# Edits to a minibinder against a bacterial SDR family oxidoreductase

The target is a bacterial SDR family NAD(P)-dependent oxidoreductase.

Target sequence: MSHFRHQLETNLIGSIQVVRAALPHLRKQGFGRILQLSTVGGQAAFPGSSLYHASKWGIEGFAESVMAEVAPFNIGVTIVEPGSARTNFRYQSSTLAPKIDAYEASPAIHARRIIEEAKALSLGDPAKMAAAMINSVDQNPAPKRIVLGSDAYSTIHKALTERLAELEQQKDLAFSTDFD

Starting binder: NDDDLDDDEKFQLEIFLYLVEQLLDKKKKKQKKLGPIVINFFFGDEIFFIVFDPDDDDIRIVEFDDDDVRSRMFKVRDDDGELGALGAIFYPK

The two are predicted to dock like this:
């Protein structure tokens, strides 16, 4: 409990407090840009990291609300979504081929299929990512998000596509709860 | 283990270090369309913030520690041409 609470207070609430402390200064200057670092884990979620995702999703929700609030003051906010450049901890060999009949009976085939379906290898360059972040400051209006790395793009694209499809399937239900 | 979770933090630290270097380069060139920029980072139990203001002589880096709430300000002076302070910020020994 204290570790979870402390981690949220430091990582999430601390970041929110810094942004809120900076806003009066930026408003007085009449222009500025906030770059909020996040990760793929702020747009998608994976098992085993629920507290991490809570922090990242919380920061992204805060940042999106702030975007709309500060736009009249000529202040831009951009959420930055880098992938993982150096680790393949979540990914194994990329030389998998699907097998039709052996799939359901073999743990090795099942594991390879899971890796293939989750496959998004990142070879992202942190110097290029830094440059893209700085270059985004020149864009008007500020982009809401910049996605850095092919693994980040693929993972976010899949998550958003699935979430949109699920929402679209709920249209009749959602509309059915309106007043006549 | 914790080492597996630290790989993403190491990558973000590399991005952070390149950001400071590239912002300092832009400040030295005095090429300014850049307004004030605040950049927030997470590194496990620590948070680092870059505060870049083209009207200010300094880049501010603020550190927030989970055991002690600390705020540190680091200066880089480009008006007198000194570059050494940033090296100490990037790689504390």

All structures and outcomes here are computed predictions rather than measurements, and real binding may differ.

1. Q22M changes a glutamine in the binder's first helix that hydrogen-bonds to the backbone of target A127 and A131 and rests against A130, A131 and I134. The edit is predicted to be neutral, and the starting design remains the current lead. Methionine touches all four target residues, so nonpolar contact may make up for the lost hydrogen bonds.

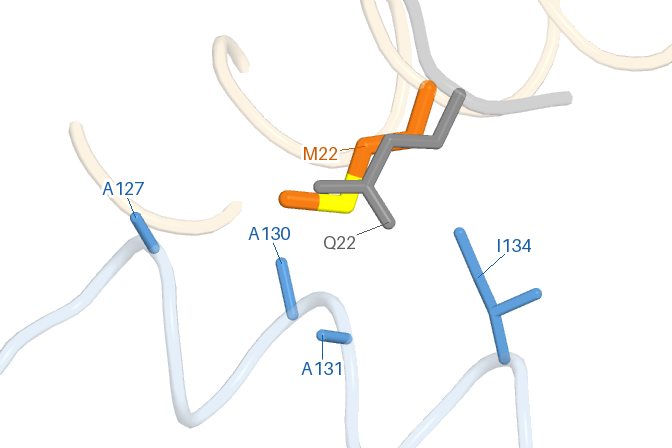
Q22M near target A127, A130, A131 and I134, with the old side chain gray, the new one orange and target residues blue. Here and below, any dashes link polar atoms that lie close in one sampled model; a bond that most other predictions lack is treated as absent in the text.

2. N40I falls in the binder's first strand, where asparagine pairs through its backbone with target L35 and L37 and hydrogen-bonds to Q36. This variant is a better predicted binder and becomes the current lead. Isoleucine gives up the bond to target Q36 but still touches it, preserves the pairing and reaches V18. Covering that hydrophobic residue probably outweighs the lost bond.

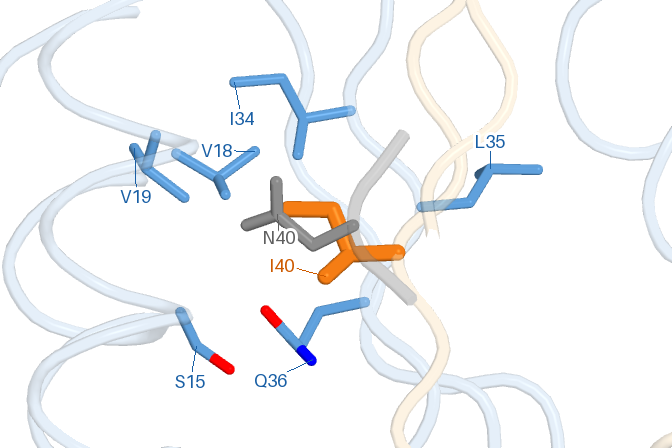
N40I near target V18, L35 and Q36.

3. D66Q replaces a binder loop aspartate lying against target H6. It is predicted to be beneficial and is kept. Glutamine retains the contact and adds a hydrogen bond to the histidine, although its greater reach or lack of charge may matter more than that bond.

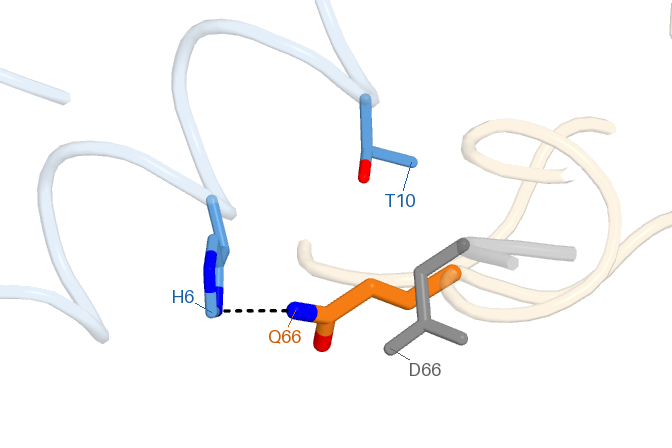
D66Q near target H6 and T10.

4. G35R alters the loop before the binder's first strand, where glycine only grazes target F31. The edit is predicted to be strongly deleterious and is dropped. Arginine contacts target F31, G32 and V137 and hydrogen-bonds to the V137 backbone, but it also approaches target R33. Repulsion between the two positive charges may outweigh the added contacts.

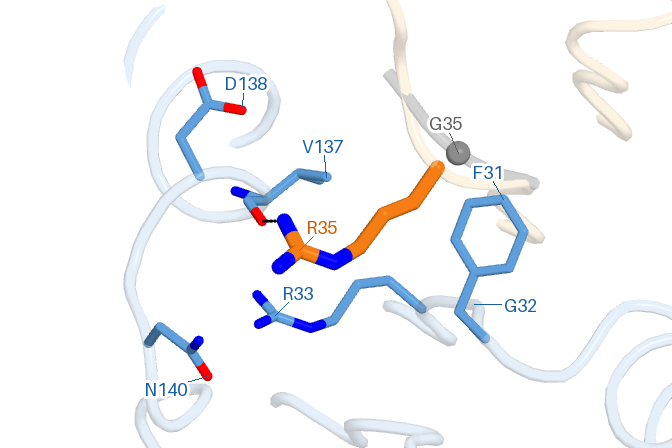
G35R near target F31, G32, R33 and V137.

5. G35P+F49V changes the same glycine along with a phenylalanine in the binder's second strand that touches target V18. Predicted to be helpful, both edits enter the current lead. The binder shifts: proline settles against target F31 and V137, the new valine still meets V18, and binder V38 gains contact with target A22. Proline may stiffen the loop and the smaller valine may ease the fit, but neither can be credited alone.

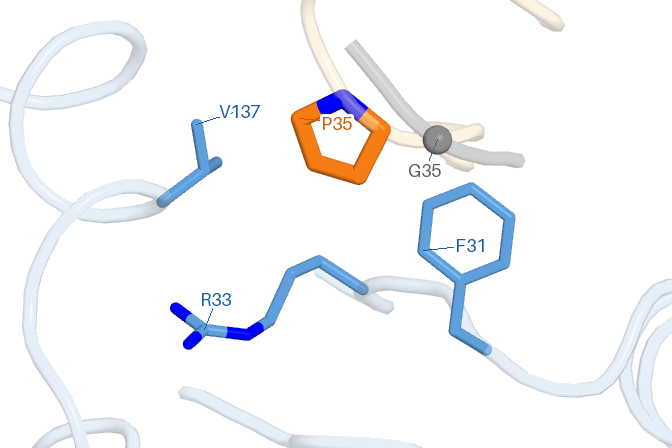
G35P near target F31, R33 and V137.

6. V38N replaces the first-strand valine that touches target A22 and pairs with the backbone of R33 and L35. The result is a poorer predicted binder, so valine stays. Asparagine maintains the pairing but loses A22, suggesting that this site needs a nonpolar side chain as well as backbone hydrogen bonds.

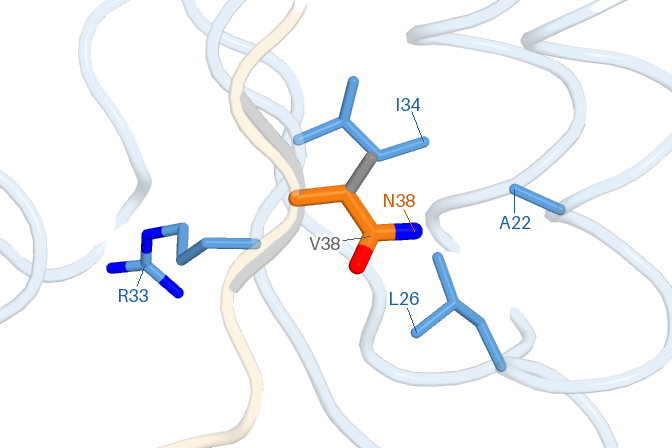
V38N near target A22, L26, R33 and I34.

7. Q12L+F64Y alters a first-helix glutamine that touches target P82 and hydrogen-bonds to the S38 backbone, plus a third-strand phenylalanine that brushes target G14 and Q17. Together they are predicted to be neutral and are not retained. Leucine loses the hydrogen bond and makes only faint contact, while tyrosine lies against target G14, Q17 and V18 and hydrogen-bonds to Q17. A loss and a gain may be cancelling.

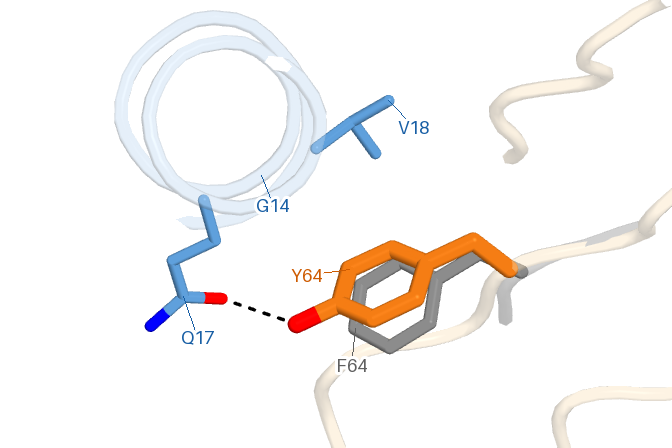
F64Y near target G14, Q17 and V18.

8. I37Y+A85V changes a first-strand isoleucine nestled against target L35 and V137, and a second-helix alanine with no lasting target contact. The pair is predicted to be very harmful and is discarded. The binder moves, and tyrosine loses both hydrophobic partners, merely skimming target R33. Its ring is probably too bulky for the site, though A85V may contribute.

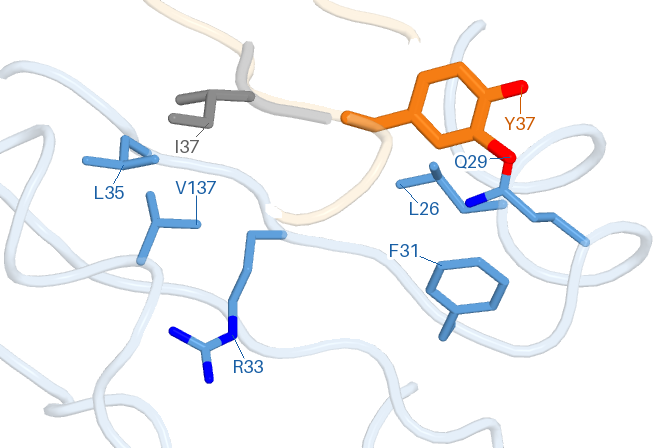
I37Y near target R33, L35 and V137.

9. I37E+F41I replaces that isoleucine again, together with a phenylalanine in the same strand that touches target L37. This variant is a far poorer predicted binder, and the current lead stands. Its placement on the target is too uncertain for contacts to be described. Burying a charge beside target L35 and V137 would plausibly be costly, but the effect of F41I cannot be separated out.

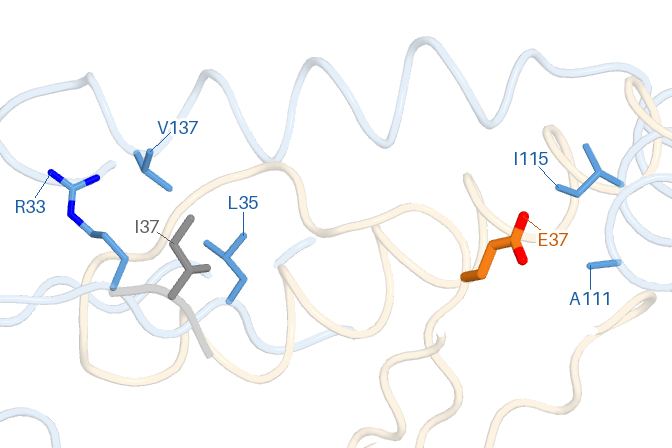
I37E laid onto the earlier design's pose, near target R33, L35 and V137.

10. D55R reverses the charge of a binder loop residue that makes no consistent contact with the target. The edit is predicted to be harmless but is not kept. Arginine reaches target Q29 as the binder shifts, a contact that may be too peripheral to matter.

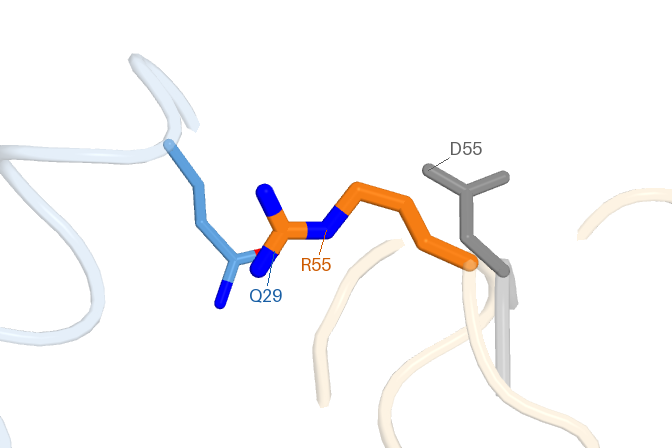
D55R near target Q29.

11. P35L+D80Y replaces the loop proline resting on target F31 and V137, and a second-helix aspartate without a stable target partner. The combination is predicted to be strongly deleterious and is set aside. Leucine touches the same residues as proline, and tyrosine finds no steady partner, so the contacts do not explain the large drop. Lost loop rigidity or a disturbed second helix could be responsible.

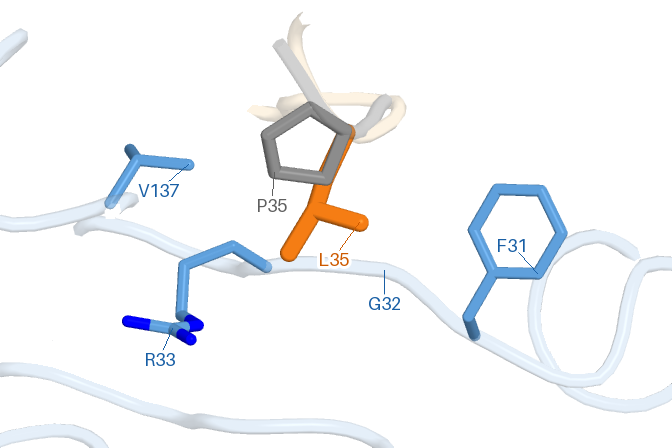
P35L near target F31, G32, R33 and V137.

12. I47V shortens a second-strand side chain that contacts target G14 and V18. This trimming is predicted to be neutral, and isoleucine remains. Valine keeps only G14, but the binder shifts so that its F42 meets target K56 and its G44 backbone hydrogen-bonds to target N11, perhaps compensating.

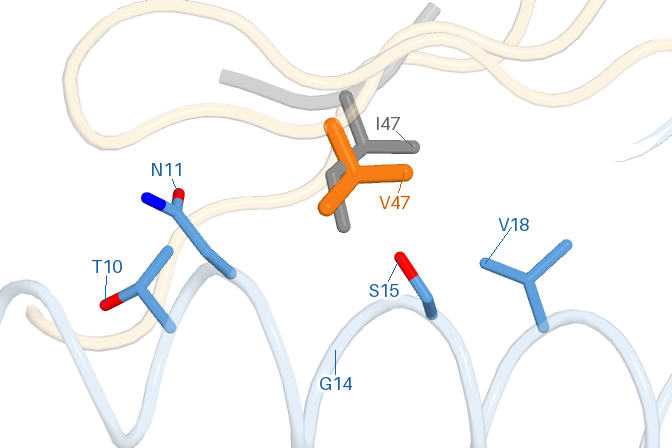
I47V near target N11, G14 and V18.

13. Q66L changes the loop glutamine, which in the current lead touches target T10 and hydrogen-bonds to Q17. The variant is neither a better nor a poorer predicted binder, so glutamine is retained. Leucine lies against target H6 in a shifted arrangement, and binder R70 forms a salt bridge with target E9. A hydrogen bond from position 66 therefore seems dispensable.

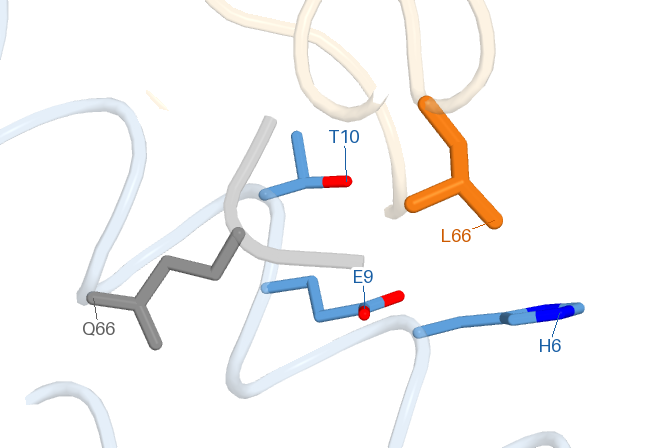
Q66L near target H6, E9 and T10, with the old binder laid onto the new pose.

14. L23Y replaces a first-helix leucine that sits against target I134. It is predicted to be harmful and is not carried forward. Tyrosine hardly reaches I134, the binder shifts, and at the other end of the helix binder D8 loses its hydrogen bond to target S84 while binder F11 loses target G83 and A85. The larger ring may unseat the helix.

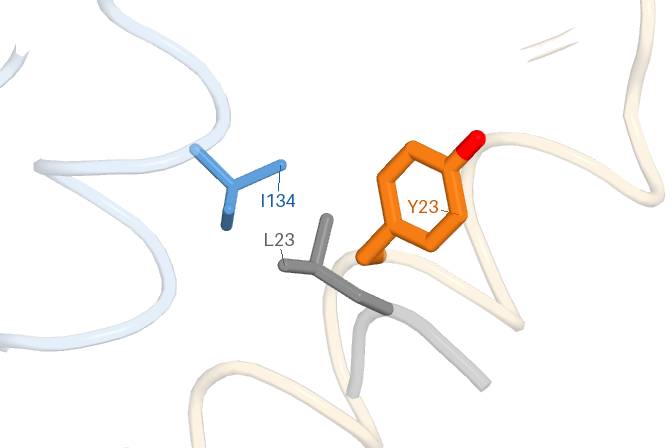
L23Y near target I134.

15. G81S adds a small side chain in the binder's second helix, where glycine has no persistent target contact. The edit is predicted to be neutral, leaving the current lead unchanged. Serine does not engage the target either, which probably explains the lack of effect.

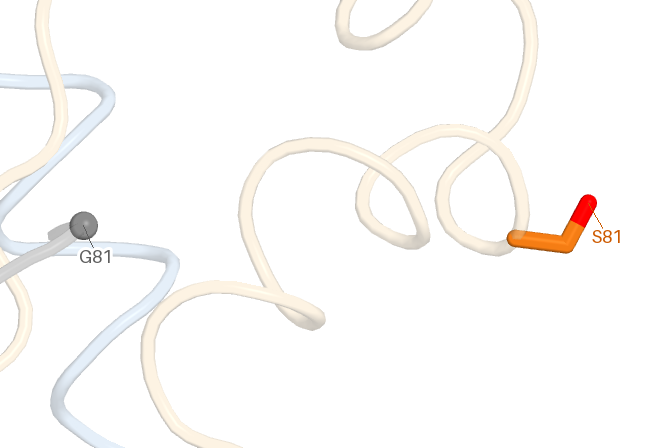
G81S with the old binder laid onto the new pose and no target residue close enough to draw.

The best design overall is variant 5, which carries G35P+N40I+F49V+D66Q. It is a far better predicted binder than the starting design, and its interface is modelled with confidence.

Final binder: NDDDLDDDEKFQLEIFLYLVEQLLDKKKKKQKKLPPIVIIFFFGDEIFVIVFDPDDDDIRIVEFDQDDVRSRMFKVRDDDGELGALGAIFYPK

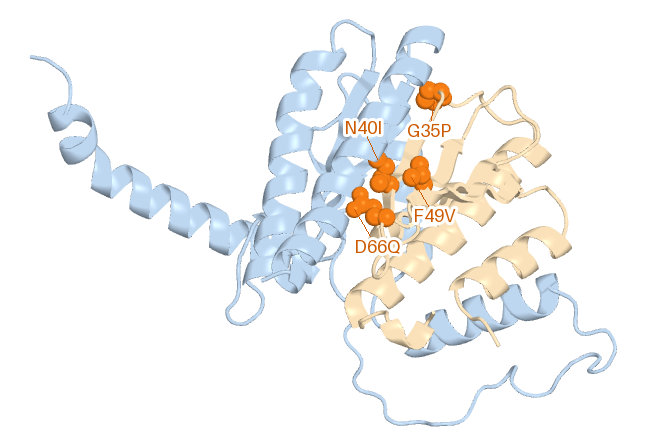
The final complex, with the target pale blue, the binder pale orange and side chains that differ from the start as orange spheres.

The predictions favor a binder that pairs its backbone at positions 36, 38 and 40 with target R33, L35 and L37, and surrounds that pairing with nonpolar side chains. Branched aliphatic residues suit this strand: binder I37 against target L35 and V137, V38 against target A22, and I40 against target V18. Proline at binder position 35 and valine at 49 are favored as a pair. At 66, uncharged glutamine is preferred to aspartate, and leucine serves about as well as glutamine.

The binder's first helix supplies the other main surface. Its hydrophobic F11, I15, Y18, L19 and L23 cover the target helix from P126 to I134, while binder D8, Q12 and Q22 add hydrogen bonds, of which those from Q22 appear replaceable by nonpolar contact.

The predictions disfavor arginine at binder position 35, close to target R33, polar asparagine at 38 and bulky tyrosine at 23. Paired edits also caution, less directly, against leucine at 35 and a large ring or negative charge at 37.